Substitutions in a minibinder for a bacterial MaoC-like domain-containing protein

Target sequence: MNCDESREYIKIELCQLVRYAHASYDFNPIHTNKDQANKIGLHNVIAHGMYIMGIAAIELTKRFGINHIKEFSARFTSMTFPGEKIKTICTIEKNSLSGEIKVININEEIKLIGTFNLK

Starting binder, the first baseline: MDALFIPLRRPGRNLIVQPNPDGRTYTALIAEYEPDDDDDAAADVGGRARYRRAELTRDELEELLRAQ

Computed backbone of the complex, before any changes:
Amino acid sequence: MNCDESREYIKIELCQLVRYAHASYDFNPIHTNKDQANKIGLHNVIAHGMYIMGIAAIELTKRFGINHIKEFSARFTSMTFPGEKIKTICTIEKNSLSGEIKVININEEIKLIGTFNLK
Amino acid sequence: MDALFIPLRRPGRNLIVQPNPDGRTYTALIAEYEPDDDDDAAADVGGRARYRRAELTRDELEELLRAQ
Repeated sequence: MNCDESREYIKIELCQLVRYAHASYDFNPIHTNKDQANKIGLHNVIAHGMYIMGIAAIELTKRFGINHIKEFSARFTSMTFPGEKIKTICTIEKNSLSGEIKVININEEIKLIGTFNLK
Repeated sequence: MDALFIPLRRPGRNLIVQPNPDGRTYTALIAEYEPDDDDDAAADVGGRARYRRAELTRDELEELLRAQ
């Protein structure tokens, strides 16, 4: 099995989310304003799903090289709060050009799940 | 050389890019968010994203970064 697992979880920090919001111009208050997040039942702001996707994609490029990635698609399955630790898991069978990828926290809650194709 | 992660200034897009050895072009992965029509405003949960591969010249990359 040509499986590559991150050896360490990375911690999602509020400062990363602030930087991503400014860089992407995604200022949806659910990501940027704790009081607004509280009004809809969340105990804190949450990471942009596309930030989590970007983290996963970078790990994929480290694993396989950007020149070998044909495409990567994924679905967002749960919210990520500041303070959570996540890691990216890639699974690909020997001699296959298609694989599965997911991002999980330390409790194995799936944040993102999808597939990738190599060339 | 590691690929660079560059969020684009329009919400729902990301760029991952690395220079090619020819010194003239770049390999890029460009992603867009595709919201689920039934999502609430929270979290993008249920939404999808897809990275597509592109080969860019330097001028094309610069234009992509300026088009914000």

All structures and binding effects described here are inferred by computation, not observed in experiments.

1. Problem: Binder Asn14 hydrogen-bonds to target Tyr20 and the Met50 backbone, binder Leu29 packs against target Ile66 and Ile69, and binder Arg48 lies beside the target's like-charged Arg75. Can I order N14Y/L29A/R48D without expecting to lose binding? Solution: No, predicted binding drops sharply, and the baseline stays. No reliable bound structure emerges. Shortening Leu29 may leave a hydrophobic gap, but this trial cannot separate the three substitutions.

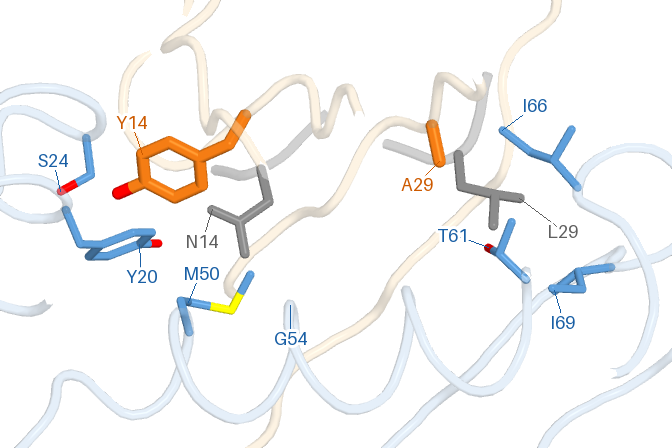
N14Y and L29A near target Tyr20, Met50, Ile66 and Ile69, with old side chains gray, new ones orange and target residues blue. Here and below, any dashes link polar atoms that lie close in one sampled model; the text goes by what most predictions agree on, which may be fewer bonds.

2. Problem: Binder Leu8 grazes target Ala23 and Ser24, binder Leu29 rests on target Ile66 and Ile69, and binder Ala31 grazes target Met50. Would L8K/L29A/A31L be a stronger or a weaker candidate? Solution: Much weaker, by prediction, so it is set aside. Again the binder finds no convincing placement. Both trials share L29A, which casts suspicion on it without proving it responsible.

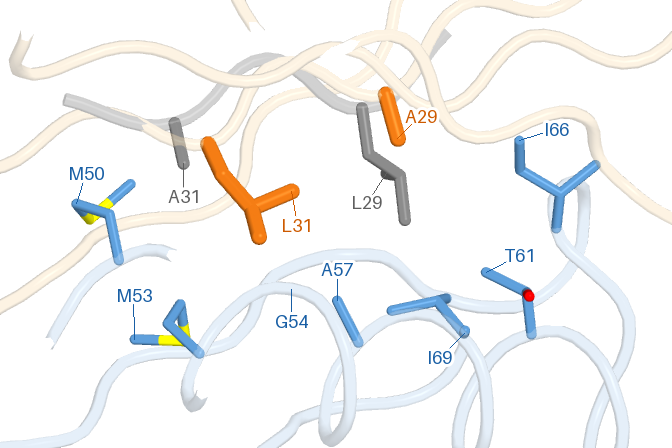
A31L and L29A with target Met50, Met53, Ile66 and Ile69.

3. Problem: Binder Asp2 has no steady contact, and binder Ala43 touches target Met79. Binder Arg53 hydrogen-bonds to the backbone of target Asn67 and Ile69, close to the target's positive Lys119. How does D2E/A43G/R53S rate for predicted affinity? Solution: Positive, most likely, and it becomes the baseline. Binder Ser53 pairs backbone to backbone with target Lys70 and hydrogen-bonds to target Lys119, while the other two new residues make only glancing contacts. Trading charge repulsion for a hydrogen bond plausibly helps, though R53S is not tested alone.

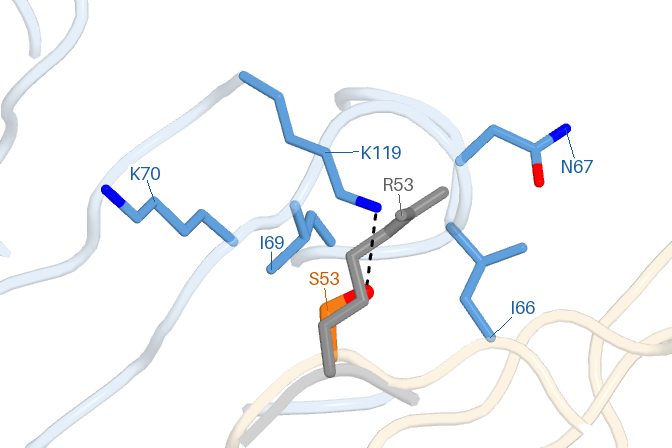
R53S with target Asn67, Ile69, Lys70 and Lys119.

4. Problem: Binder Pro7 sits against target Tyr20, Ala23 and Ser24, binder Thr27 hydrogen-bonds to target Asn67, and binder Tyr51 covers target Met53, Ala57 and Phe72. What does P7L/T27M/Y51I do to modelled affinity? Solution: It reduces it greatly, and the baseline stands. In the binder, Leu7 loses steady contact, Met27 lacks the hydrogen bond, and Ile51 misses target Ala57. Binder Phe5 also leaves target Tyr20, Gly54 and Ile58, suggesting that the first strand comes loose.

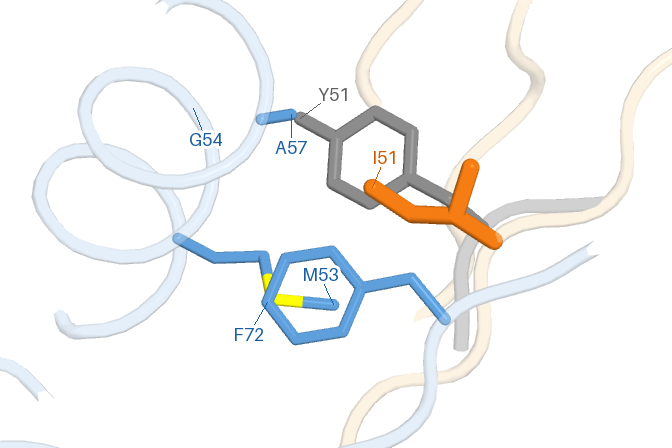
Y51I with target Met53, Gly54, Ala57 and Phe72.

5. Problem: Binder Asn14 hydrogen-bonds to target Tyr20 and Met50, binder Ala49 nestles among target Met50, Met53 and Phe76, and binder Tyr51 contacts target Met53, Ala57 and Phe72. Does N14H/A49S/Y51L strengthen, weaken or preserve binding, at best estimate? Solution: It weakens it, by prediction, and is not kept. Binder His14 drops the hydrogen bonds, and binder Leu51 misses target Ala57. Binder Ser49 keeps its contacts but brings a hydroxyl into greasy surroundings. Any of these might outweigh a new salt bridge from binder Asp36 to target Arg75.

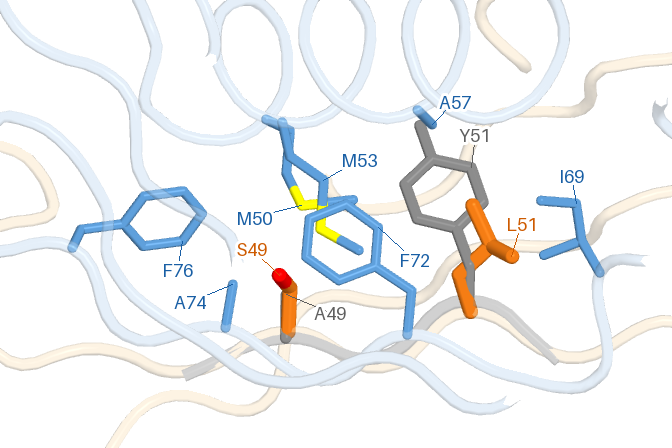
A49S and Y51L with target Met50, Met53, Ala57, Phe72 and Phe76.

6. Problem: Binder Ile16 packs against target Ala57 and Ile58, binder Asn20 brushes target Asn67, and binder Ser53 bonds to target Lys70 and Lys119. Can I order I16V/N20E/S53N without expecting to lose binding? Solution: No, predicted binding falls, so the baseline remains. Binder Val16 loses target Ala57, but binder Asn53 keeps serine's bonds and adds others to the backbone of target Ile66 and Ile69. The contacts do not clearly explain the decline.

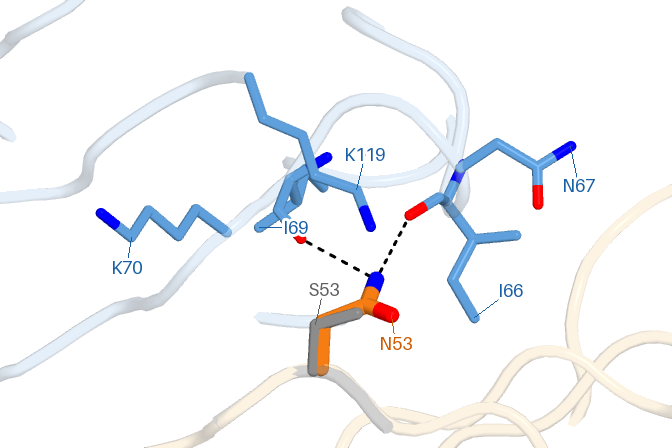
S53N with target Ile66, Ile69, Lys70 and Lys119.

7. Problem: Binder Ala42 grazes target Ile30, Ile40 and Ile46, binder Asp44 hydrogen-bonds to the backbone of target Gly49, and binder Ala67 has no steady contact. Would A42P/D44S/A67S be a stronger or a weaker candidate? Solution: Stronger, the prediction suggests, and all three are carried forward. Binder Pro42 brushes target Asp26 and Met50, binder Ser44 gives up the hydrogen bond and brushes target Phe76, and binder Ser67 stays clear. Such faint contacts explain little, though proline may steady the loop.

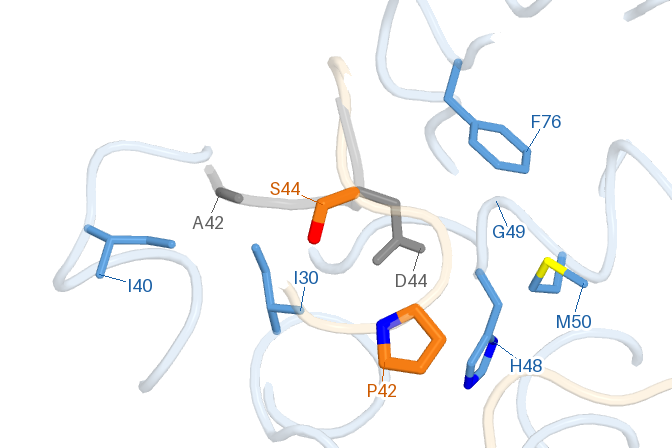
D44S and A42P with target Ile30, Gly49, Met50 and Phe76.

8. Problem: Binder Asn14 bonds to target Tyr20 and Met50, while binder Arg52 lightly touches target Lys70 and Glu71. How does N14E/R52E rate for predicted affinity? Solution: Strongly negative, and the baseline is unchanged. The binder adopts a different orientation, with its Glu14 still bonded to target Tyr20 and its Glu52 merely grazing target Asn67. Repulsion from target Glu71 may drive the rearrangement.

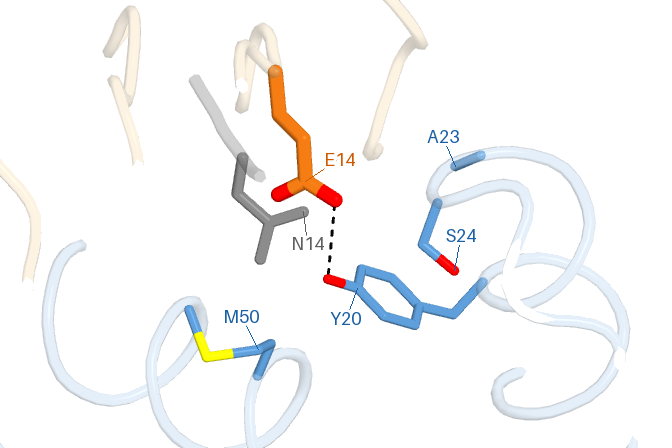
N14E with target Tyr20, Ala23, Ser24 and Met50.

9. Problem: Binder Leu29 contacts target Ile66 and Ile69, binder Ala31 grazes target Met50, and binder Arg48 leans on target Arg75. What does L29V/A31T/R48N do to modelled affinity? Solution: It reduces it sharply and is discarded. Binder Val29 reaches only target Ile66, binder Thr31 meets target Met53, and binder Asn48 scarcely touches anything. Binder Arg10 also loses its backbone bond to target Ser24. Lost packing may cost more than removing the like charge gains.

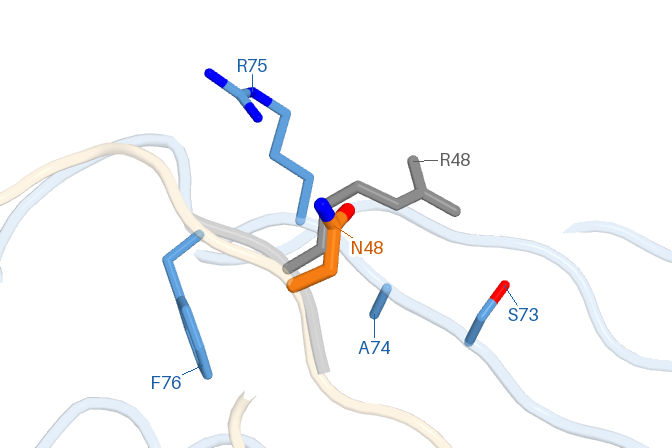
R48N with target Ser73, Ala74, Arg75 and Phe76.

10. Problem: Binder Leu29 rests on target Ile66 and Ile69, binder Val45 on target Thr77 and Ser78, and binder Ser53 bonds to target Lys70 and Lys119. Does L29V/V45D/S53F strengthen, weaken or preserve binding, at best estimate? Solution: It weakens it greatly, by prediction, so the baseline holds. The binder shifts, and its Asp45 bonds to the backbone of target Ser78. Binder Phe53 loses the bond to target Lys119 and settles on target Ile66 and Ile69, which binder Val29 no longer reaches. Binder Phe5 loses much of its packing, perhaps because the bulky new ring displaces the sheet.

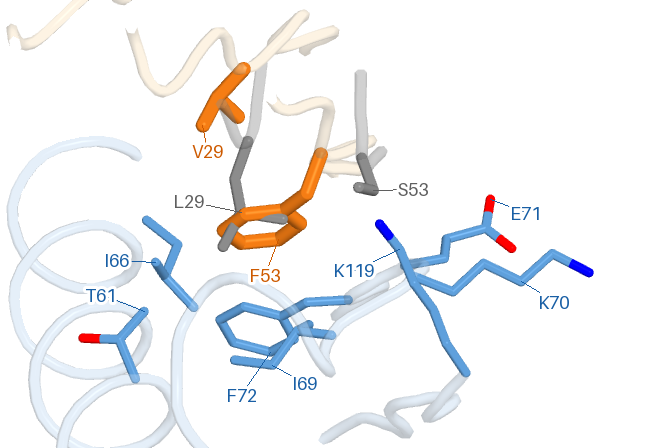
S53F and L29V with target Ile66, Ile69, Lys70 and Lys119.

11. Problem: Binder Ala3 grazes target Ile58, Thr61 and Ile66, binder Arg50 forms a salt bridge with target Glu71, and binder Ser53 hydrogen-bonds to target Lys119. Can I order A3F/R50Y/S53W without expecting to lose binding? Solution: No, predicted binding drops steeply, and none is kept. Binder Phe3 packs against target Ile58, Thr61 and Lys62, and binder Trp53 against target Ile69, Lys70 and Lys119. However, the salt bridge and the Lys119 hydrogen bond vanish, and added bulk apparently cannot replace them.

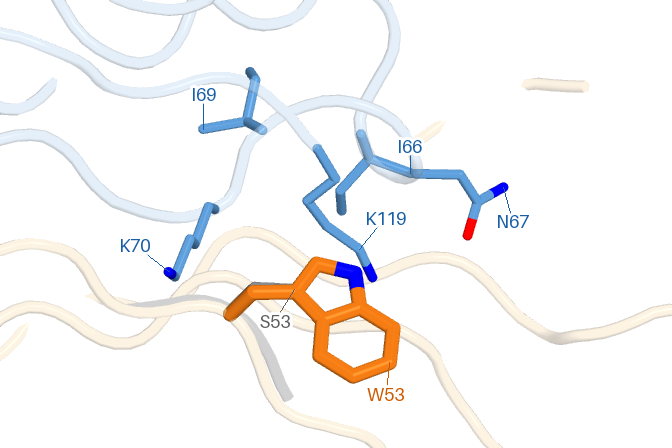
S53W with target Ile69, Lys70 and Lys119.

12. Problem: Binder Asn14 bonds to target Tyr20 and Met50, and binder Ile16 contacts target Ala57 and Ile58. Would N14E/I16V be a stronger or a weaker candidate? Solution: Neither; it seems equivalent in the prediction, and the baseline stays. Binder Glu14 keeps the bond to target Tyr20, and binder Val16 still touches target Ile58. Both substitutions appear tolerable, which points toward R52E in trial 8 and toward N20E or S53N in trial 6.

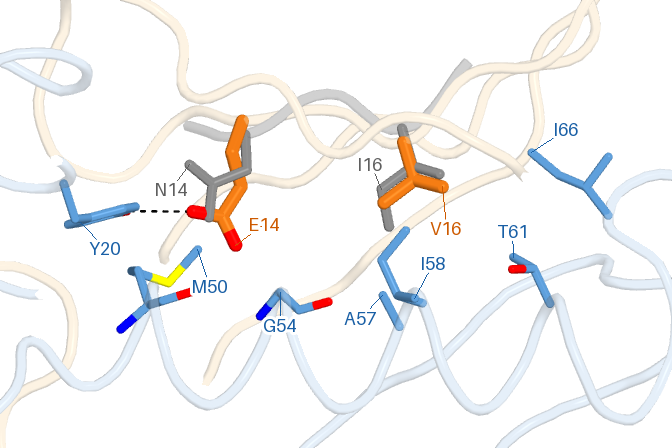
I16V and N14E with target Tyr20, Met50, Ala57 and Ile58.

13. Problem: Binder Arg9 hydrogen-bonds to target Tyr25, binder Asn14 to target Tyr20 and Met50, and binder Ile16 packs against target Ala57 and Ile58. How does R9P/N14Q/I16K rate for predicted affinity? Solution: Strongly negative, so it is dropped. Binder Gln14 preserves asparagine's bonds, making it the least likely cause. Binder Pro9 cannot bond to target Tyr25, and neighbouring Arg10 loses its backbone bond to target Ser24. Binder Lys16 leaves target Ile58 and brings charge to a hydrophobic patch, probably a poor match.

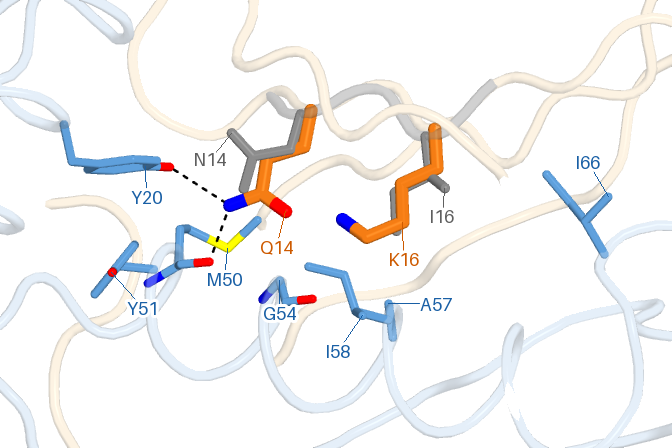
I16K and N14Q with target Tyr20, Met50, Ala57 and Ile58.

14. Problem: Binder Ala3 grazes target Ile58, Thr61 and Ile66, binder Asn14 bonds to target Tyr20 and Met50, and binder Tyr51 covers target Met53, Ala57 and Phe72. What does A3V/N14S/Y51W do to modelled affinity? Solution: It reduces it, and the baseline remains. Binder Val3 meets target Ile66 and binder Trp51 adds target Gly54, but binder Ser14 loses the hydrogen bonds. The binder's Arg10 and Pro11 also let go of target Ser24 and Tyr25. The larger ring may fit less well than tyrosine, though its effect is not isolated.

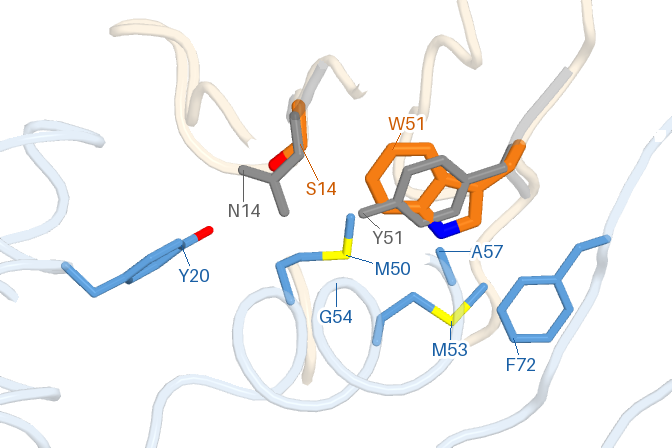
Y51W and N14S with target Tyr20, Met53, Gly54, Ala57 and Phe72.

15. Problem: Binder Leu4 has no steady contact, and binder Gly12 lightly touches target Met50. Does L4E/G12D strengthen, weaken or preserve binding, at best estimate? Solution: It strengthens it, by prediction, and becomes the baseline. Binder Glu4 only brushes target Ile58, binder Asp12 only brushes target Met50, and binder Asn14 actually loses target Tyr20. The contacts do not account for the gain.

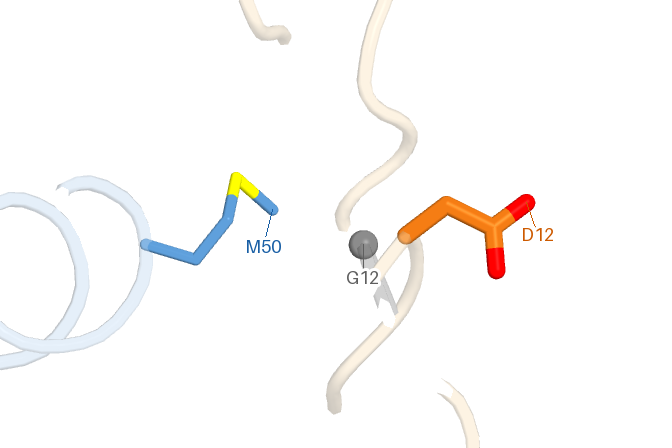
G12D with target Met50.

16. Problem: Binder Pro11 touches target Asp26, binder Ser44 brushes target Phe76, and binder Ala49 sits among target Met50, Met53 and Phe76. Can I order P11L/S44D/A49D without expecting to lose binding? Solution: No, predicted binding falls sharply, and the baseline stands. Binder Asp49 keeps alanine's neighbours, so it probably buries a charge at considerable cost. Binder Asp44 makes no steady contact. Binder Leu11 still touches target Asp26, but the nearby hydrogen bonds to target Ser24 and Tyr25 disappear.

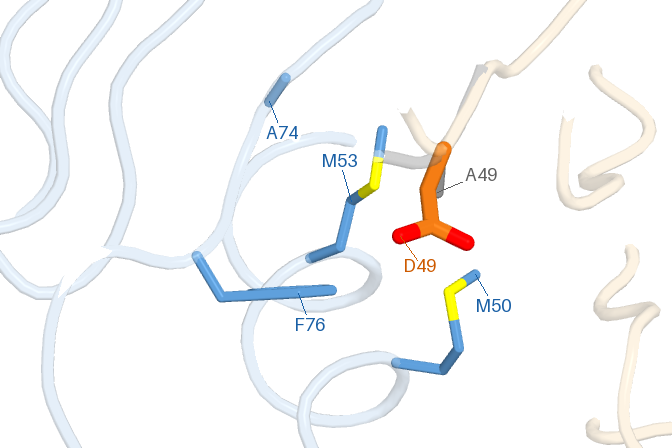
A49D with target Met50, Met53, Ala74 and Phe76.

The best design comes from trial 15 and carries D2E/L4E/G12D/A42P/A43G/D44S/R53S/A67S. It is predicted to bind far better than the start, with a confidently modelled interface.

Final sequence: MEAEFIPLRRPDRNLIVQPNPDGRTYTALIAEYEPDDDDDAPGSVGGRARYRSAELTRDELEELLRSQ

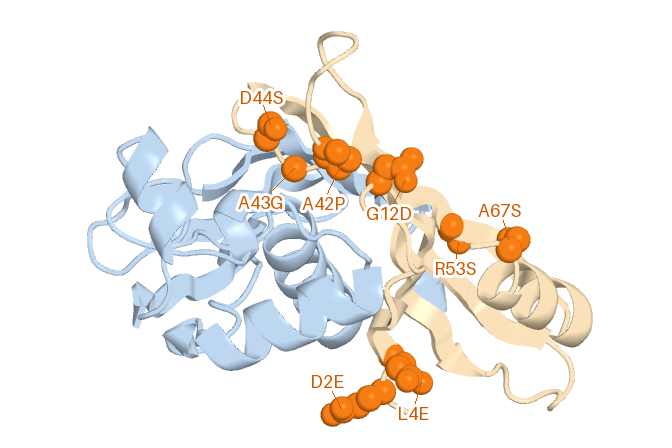
The whole final complex, with the target pale blue, the binder pale orange and side chains that differ from the start as orange spheres.

The predictions favor a binder strand that pairs along the target's exposed strand edge, with binder Gly46 and Gly47 bonded to target Phe76, binder Ala49 to target Ala74, binder Tyr51 to target Phe72, and binder Ser53 to target Lys70. Along this binder strand, they favor a small nonpolar residue at 49, tyrosine at 51, arginines at 50 and 52 to meet target Glu71, and a small polar residue at 53 beside target Lys119.

Against the target's helices, they favor hydrophobic binder residues: Phe5 and Pro7 near target Tyr20, isoleucine or valine at 16 on target Ile58, and Leu29 on target Ile66 and Ile69. Binder Arg9 and Arg10 add hydrogen bonds to target Tyr25 and Ser24, while binder position 14 appears more forgiving.

The predictions argue against shortening binder Leu29, putting charge at binder positions 16 or 49, making 52 acidic, or placing an aromatic ring at 53. Because every trial combines substitutions, each single-position preference remains an inference.